Side-chain changes in a minibinder against an anti-sigma factor antagonist

The target is an anti-sigma factor antagonist from Thermoleophilia, possibly a single domain of it: MRRLRRRRGSLGSVTILEFETREQADRACVALRGELDLSTAEKVERELHRIEKTGTKLVVLDLSALTFLDSTGLRLIVGADQRARRSDRRLAVVRGPATIQRVFTITKLDERLEMVDSAGQV

The starting design is a 94-residue minibinder: MLKEFKKILKLLVEAQLYKEKDKEKFRKTAKEALEGIKELKKYSDDEESRQMARNAIRDLKYLIIYYKKKHGGDFEDSEALKKILKALEKLEED

Computed backbone of the complex, before any changes:
Amino acid sequence: MRRLRRRRGSLGSVTILEFETREQADRACVALRGELDLSTAEKVERELHRIEKTGTKLVVLDLSALTFLDSTGLRLIVGADQRARRSDRRLAVVRGPATIQRVFTITKLDERLEMVDSAGQV
Amino acid sequence: MLKEFKKILKLLVEAQLYKEKDKEKFRKTAKEALEGIKELKKYSDDEESRQMARNAIRDLKYLIIYYKKKHGGDFEDSEALKKILKALEKLEED
């Protein structure tokens, strides 16, 4: 049984983030919806660590429904990428809307991260 | 201006690293980010720049609140961070 859960951050967040994880043989796709900030990042970070412990070779982080991303979200994504590289695993990031992508282009993280237009491309 | 926002965002990412344990570097970096935000807001002349400033204020406020909750009663850093937080709140009102 697959459950979609809404979690508020530990800081009494006024923001909402939902995620859905789809796991297959050697890949997992985590699709985010809403705002990724300090108040919501903890639950996403826990889910990524859980997936990493399963030995999954490919993690797809889908930002296409994300509406806000800040330095906390960037740290989370960079951290996931670094862990994948150290463990000889792959992280692919599905591009978010233009306002989200601007954060990646400004920081040049789009040149470091494997960014794709859809989960099907990997 | 995108240049100014890039500098602010880099400082916020650095503050993310320091918020866990390096109080001197966190405080210094948070102050620099505040000054950058003031500059960005001073020269904001379109909606995108104003939104970038609002986003940066929100980001820095969360980091300071997190830092104060995690590290508690460090008196010297607490006073400096209170001033930064108060300045950010004032910038939101404008």

The site on the target combines loop residues, including Glu35, Asp37, Leu38, Phe68 and Asp70, with two helical stretches, one bearing Ser71, Thr72, Leu74 and Arg75, the other Thr99, Arg102, Val103, Ile106 and Thr107. The binder meets it mainly with its first and third helices. All structures and binding effects here are computed, not measured. Each variant is built on, and compared with, the best design so far, called the working design.

With isoleucine in place of Lys6, the binder should hold the target far less avidly than the starting design. Lys6, in the first helix, lies against the target's Ile106, whereas the variant has no reliable modeled placement on the target. A branched side chain may suit this helix poorly, but there are no new contacts to test that idea.

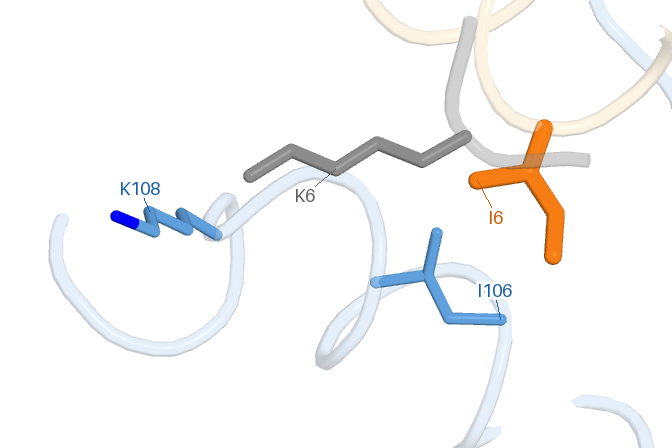
Isoleucine in place of Lys6 near the target's Ile106 and Lys108, with the old side chain gray, the new one orange and target residues blue, as in every close-up. Throughout, dashed lines are the polar contacts of just the one model drawn; some don't hold up in repeat predictions, and the text doesn't count them.

The next variant puts aspartate in place of Ser49, valine in place of Gln51 and isoleucine in place of Asn55, all in the third helix. Modeling suggests a large loss of affinity. Of the original residues, only Asn55 touches the target steadily, at Phe68. The altered binder cannot be positioned with confidence, and no single swap can be blamed.

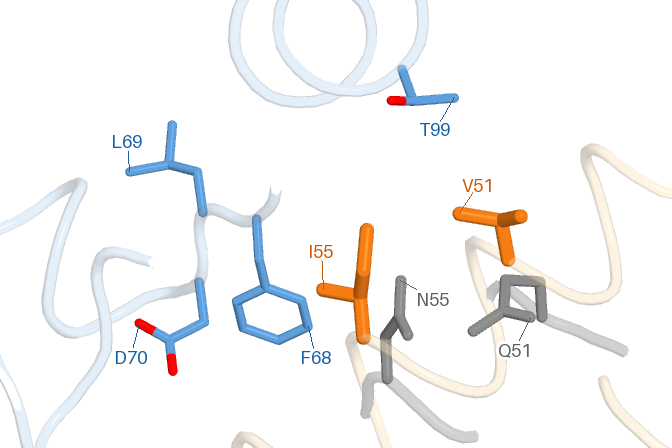
Isoleucine in place of Asn55 and valine in place of Gln51, with the target's Phe68, Leu69, Asp70 and Thr99.

For aspartate in place of Leu17, the prediction is much tighter binding. The leucine, in the first helix, has no lasting contact with the target, while aspartate forms a salt bridge with the target's Arg75. Giving that positive charge a partner probably accounts for the gain. This becomes the working design.

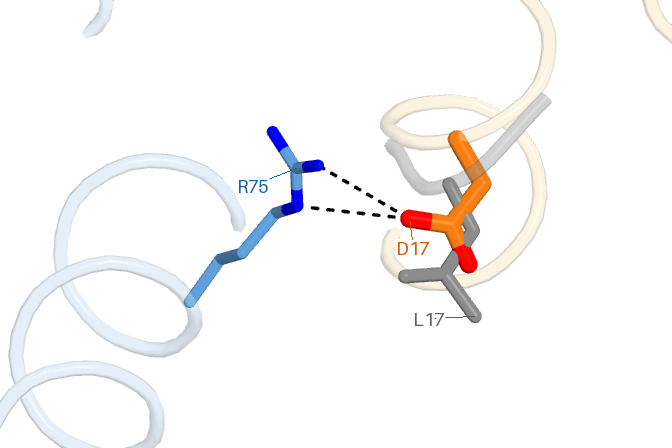
Aspartate in place of Leu17, with the target's Arg75.

A binder with asparagine in place of Gln16 should bind far less avidly than the working design. Both amides hydrogen-bond to the target's Ser71 and Thr72 and touch Arg75. Asparagine, one methylene shorter, no longer packs against Ser71 and Thr72, and the binder's Leu9 loses the target's Leu74. Hydrogen bonds alone seem insufficient here without the reach to pack closely.

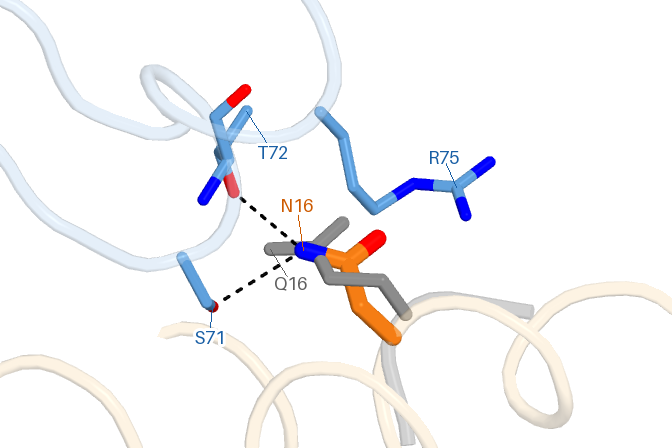
Asparagine in place of Gln16, with the target's Ser71, Thr72 and Arg75.

With phenylalanine in place of Leu9, isoleucine in place of Asn55 and glutamine in place of Tyr62, the modeled binder gains affinity. Phe9 keeps the leucine's contact with the target's Thr107 but not with Leu74. Ile55 gives the target's Phe68 a nonpolar neighbor, and its presence here shows that it does not always disrupt the complex. Gln62 rests on the target's Asp37 and Leu38 as tyrosine does, and adds a hydrogen bond to Asp37. The credit cannot be divided, and all three swaps enter the working design.

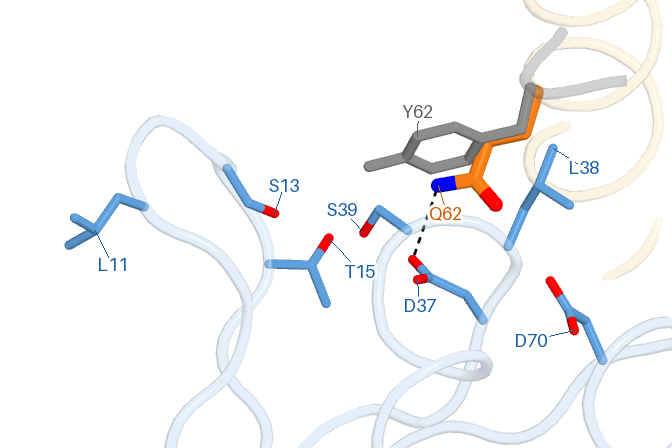
Glutamine in place of Tyr62, with target residues including Asp37, Leu38 and Ser39.

Asparagine in place of Gln51 comes out about even in predicted binding. The glutamine now leans on the target's Thr99, and the shorter amide makes no steady contact, so that touch appears to be worth little. Gln51 stays.

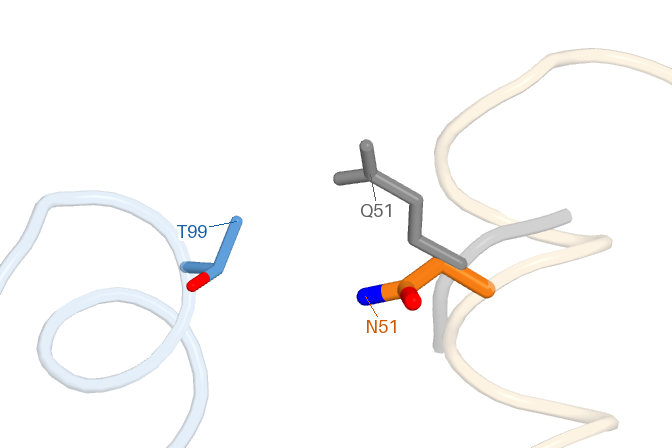
Asparagine in place of Gln51, with the target's Thr99.

The binder with lysine in place of Leu63 should bind more avidly than the working design. This third-helix leucine only grazes the target's Leu38 and Ser71, while lysine hydrogen-bonds to Ser71 and Thr72. The binder's Gln16 gives up Ser71, and its Phe9 gives up Thr107. A long hydrogen-bond donor reaching the target's hydroxyl-bearing residues apparently outweighs those losses, and Lys63 is carried forward.

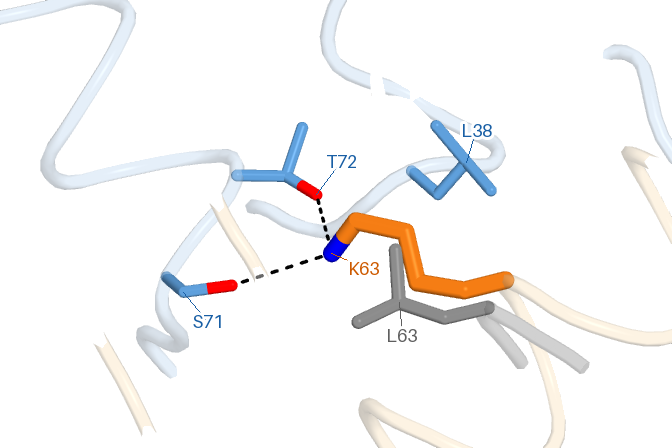
Lysine in place of Leu63, with the target's Leu38, Ser71 and Thr72.

Modeling suggests that the binder retains its affinity with isoleucine in place of Met52. Both nonpolar side chains sit against the target's Ile106, and isoleucine also touches Arg102. The extra contact brings no evident benefit, so methionine remains.

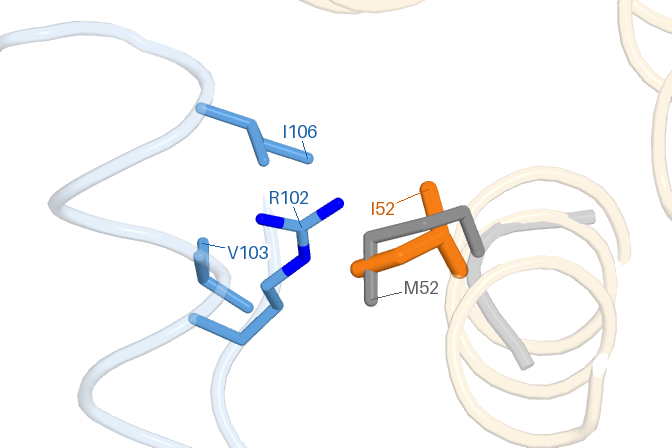
Isoleucine in place of Met52, with the target's Arg102, Val103 and Ile106.

For phenylalanine in place of Val13, the forecast is about the same binding. Valine packs against the target's Arg75. Phenylalanine does too, adding contact with Val78 and a hydrogen bond to Arg75 that involves the backbone. There seems to be room for a ring but no reward for it, and the swap is not kept.

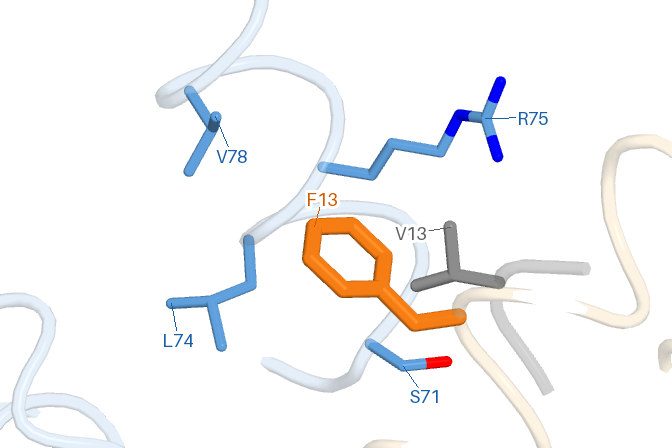
Phenylalanine in place of Val13, with the target's Ser71, Leu74, Arg75 and Val78.

With histidine in place of Gln51, asparagine in place of Asp59 and glutamine in place of Lys63, the binder should bind less avidly. His51 lets go of the target's Thr99. Asn59 removes a close pairing of like charges with the target's Asp70 and hydrogen-bonds to Asp70, Ser71 and Thr72, but Gln63 loses the lysine's bonds and merely brushes Leu38. Elsewhere, the binder's Phe9 trades Asp70 for Thr107, and its Arg58 gains a hydrogen bond to Thr15. Given the earlier gain from Lys63, its removal is a plausible cause, though not an isolated one.

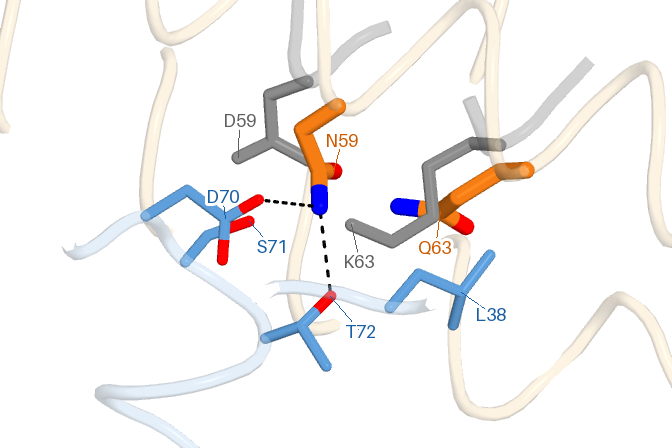
Asparagine in place of Asp59 and glutamine in place of Lys63, with the target's Leu38, Asp70, Ser71 and Thr72.

With glutamate in place of Gln16, modeled affinity holds steady. Glutamate keeps the hydrogen bond and packing at the target's Thr72, loses Leu38, and turns the contact with Arg75 into a salt bridge. It matches glutamine in length, which supports the idea that reach matters more than charge here. Gln16 stays.

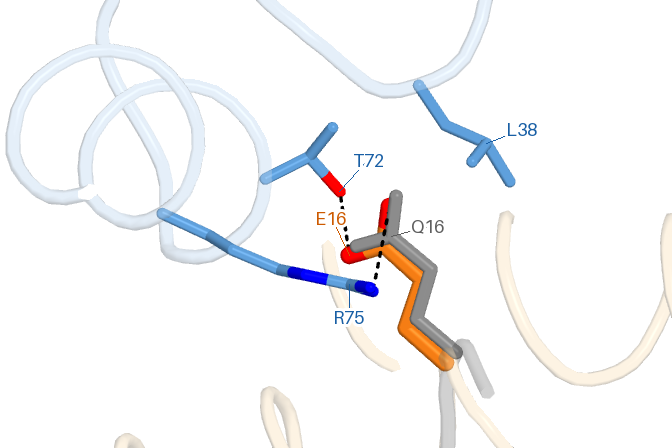
Glutamate in place of Gln16, with the target's Leu38, Thr72 and Arg75.

The variant with tyrosine in place of Lys6, phenylalanine in place of Val13 and aspartate in place of Ser49 is predicted to bind about as well as the working design. Tyr6 settles on the target's Thr107, which lysine now hardly reaches, and Phe13 again engages Arg75. Asp49 bridges to the target's Arg102 where serine has no partner, and the binder's Met52 picks up Val103. The added contacts yield no net gain, and none of the swaps is adopted.

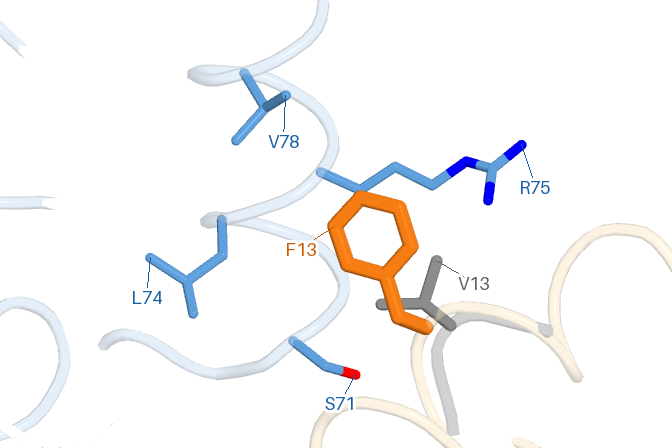
Phenylalanine in place of Val13, with the target's Ser71, Leu74, Arg75 and Val78.

A binder with glutamate in place of Leu2, tyrosine in place of Lys6 and isoleucine in place of Met52 should bind about as avidly as the working design. Glu2 largely surrenders the leucine's packing on the target's Ile106, Tyr6 only skims Thr107 this time, and Ile52 touches Arg102 and Ile106. This end of the interface appears forgiving. The working design is unchanged.

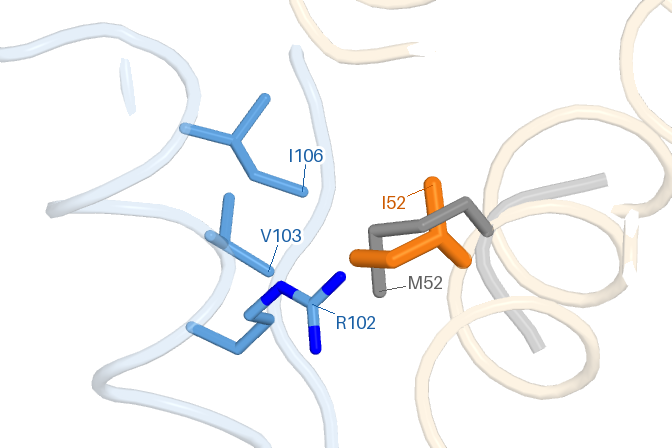
Isoleucine in place of Met52, with the target's Arg102, Val103 and Ile106.

Modeling suggests that aspartate in place of Ser49, on its own, leaves affinity where it is. The salt bridge to the target's Arg102 forms again, as does the contact between the binder's Met52 and the target's Val103. An ion pair may barely repay the cost of shedding water, which could be why serine does as well and is retained.

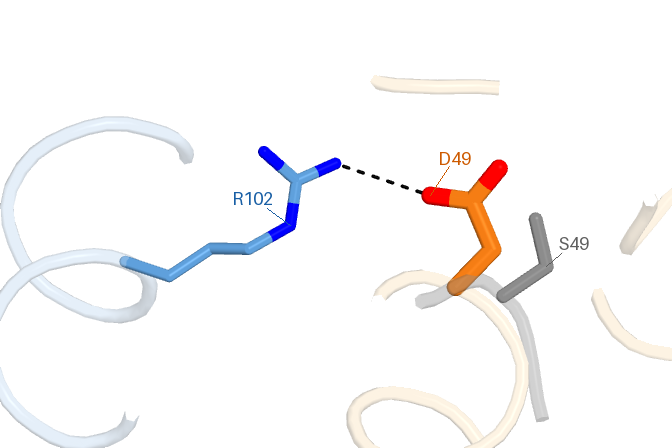
Aspartate in place of Ser49, with the target's Arg102.

For threonine in place of Leu12, glutamate in place of Asp17 and tryptophan in place of Glu48, the prediction is much weaker binding. Thr12 hydrogen-bonds to the target's Ser71, which leucine scarcely touches. Glu17 preserves the salt bridge to Arg75, and Trp48 extends the glutamate's packing on Arg102 to Ile106. The only contact lost is the packing of the binder's Gln16 on Arg75, so the contacts do not explain so large a drop.

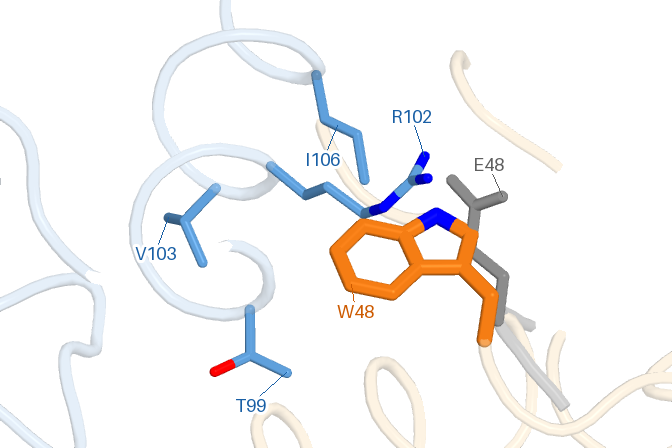
Tryptophan in place of Glu48, with the target's Thr99, Arg102, Val103 and Ile106.

With arginine in place of Lys6, leucine in place of Phe9 and threonine in place of Asp17, the binder should roughly match the working design in avidity. Arg6 hydrogen-bonds to the backbone of the target's Ile106 and rests on Thr107. Phe9 by now spans the target's Asp70, Ser71, Leu74 and Val103, of which leucine keeps only Ser71, a residue the binder's Val13 also reaches. Thr17 forfeits the bridge to Arg75. Gains may offset losses, or that bridge may matter less in this more developed interface. The swaps are set aside.

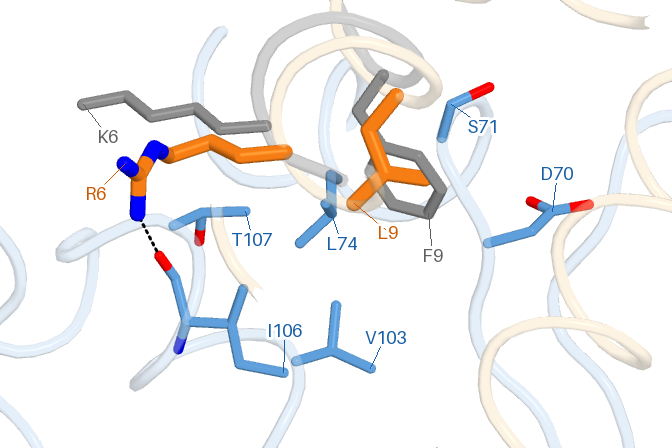
Leucine in place of Phe9 and arginine in place of Lys6, with target residues including Ser71, Leu74, Ile106 and Thr107.

With arginine in place of Leu12, the modeled binder loses a great deal of affinity. Neither side chain does more than graze the target's Ser71, yet the binder's Gln16 stops packing on Arg75 and its Asp59 loses a hydrogen bond to the Ser71 backbone. Both variants with a polar residue at position 12 fare badly, suggesting that leucine helps hold the binder's helices in position.

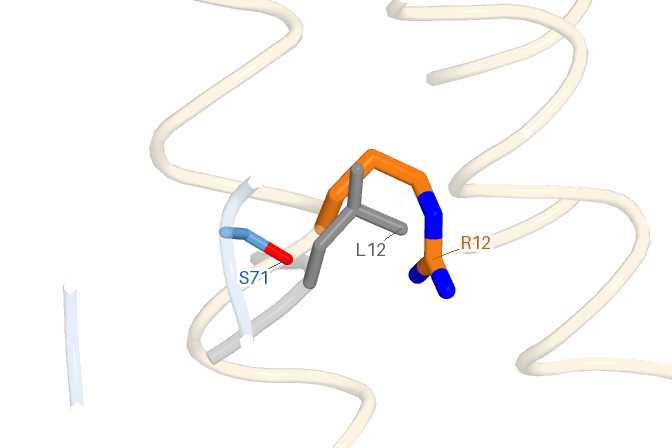
Arginine in place of Leu12, with the target's Ser71.

Glycine in place of Phe9 leaves predicted binding about the same. The ring's broad packing shrinks to a faint touch on the target's Ser71, while the binder's Val13 gains Ser71 and its Gln16 loses packing on Arg75. The contacts do not explain this tolerance, which casts doubt on the ring's share in the earlier gain. Phe9 nevertheless stays.

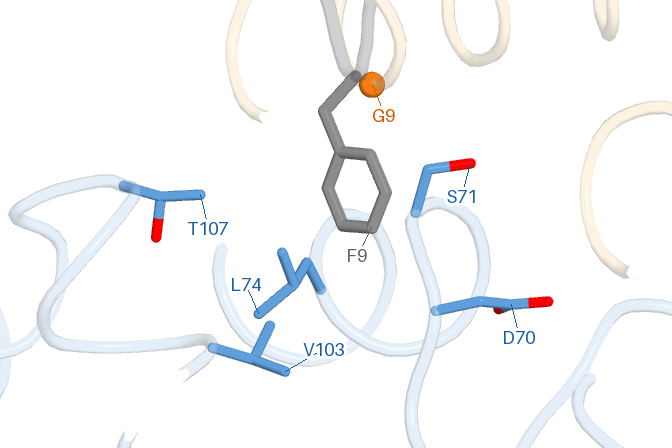
Glycine in place of Phe9, with the target's Asp70, Ser71, Leu74, Val103 and Thr107.

The binder with aspartate in place of Glu48 should bind about as avidly as the working design. Glutamate lies against the target's Arg102, and aspartate forms a salt bridge with it. As at position 49, pairing with this arginine seems to add little, and the swap is not taken up.

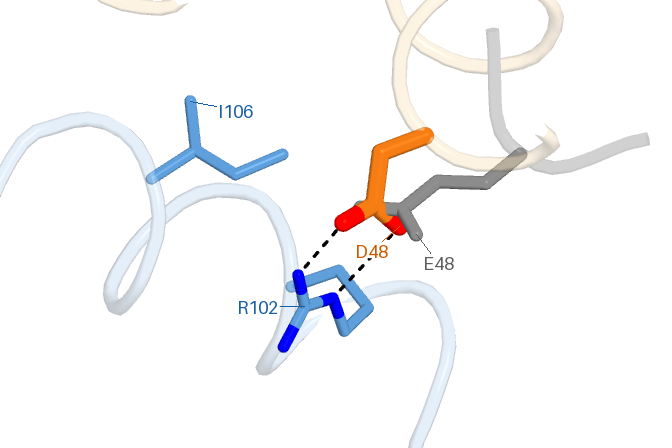
Aspartate in place of Glu48, with the target's Arg102 and Ile106.

The best design overall carries Phe9, Asp17, Ile55, Gln62 and Lys63. It has a confidently modeled interface and is predicted to bind far better than the starting design: MLKEFKKIFKLLVEAQDYKEKDKEKFRKTAKEALEGIKELKKYSDDEESRQMARIAIRDLKQKIIYYKKKHGGDFEDSEALKKILKALEKLEED

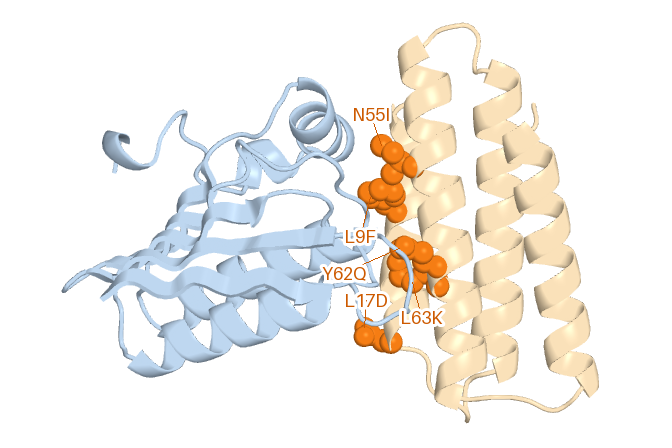
The final complex, with the target pale blue, the binder pale orange and side chains that differ from the start as orange spheres.

The predictions favor a binder that gives polar partners to the target's Ser71, Thr72 and Arg75. The clearest gains come from aspartate at binder position 17, facing Arg75, and lysine at 63, reaching Ser71 and Thr72, although the aspartate can be lost alongside other swaps without net cost. Position 16 does best with the length of glutamine or glutamate. Along the target's loops, the favored design uses nonpolar Ile55 on Phe68, Gln62 bonding to Asp37 and Leu38, Arg58 paired with Glu35 and Asp37, Asp59 bonding to Ser71 and Tyr66 on Leu38, though none of these is tested alone. The binder's Leu2, Phe5 and Met52 supply nonpolar cover for the target's Ile106.

The predictions argue against shortening Gln16, putting a polar or charged residue in place of Leu12 and, at least in the starting design, using isoleucine at position 6. They show little return from extra bulk at binder positions 9 and 13, or from salt bridges to the target's Arg102.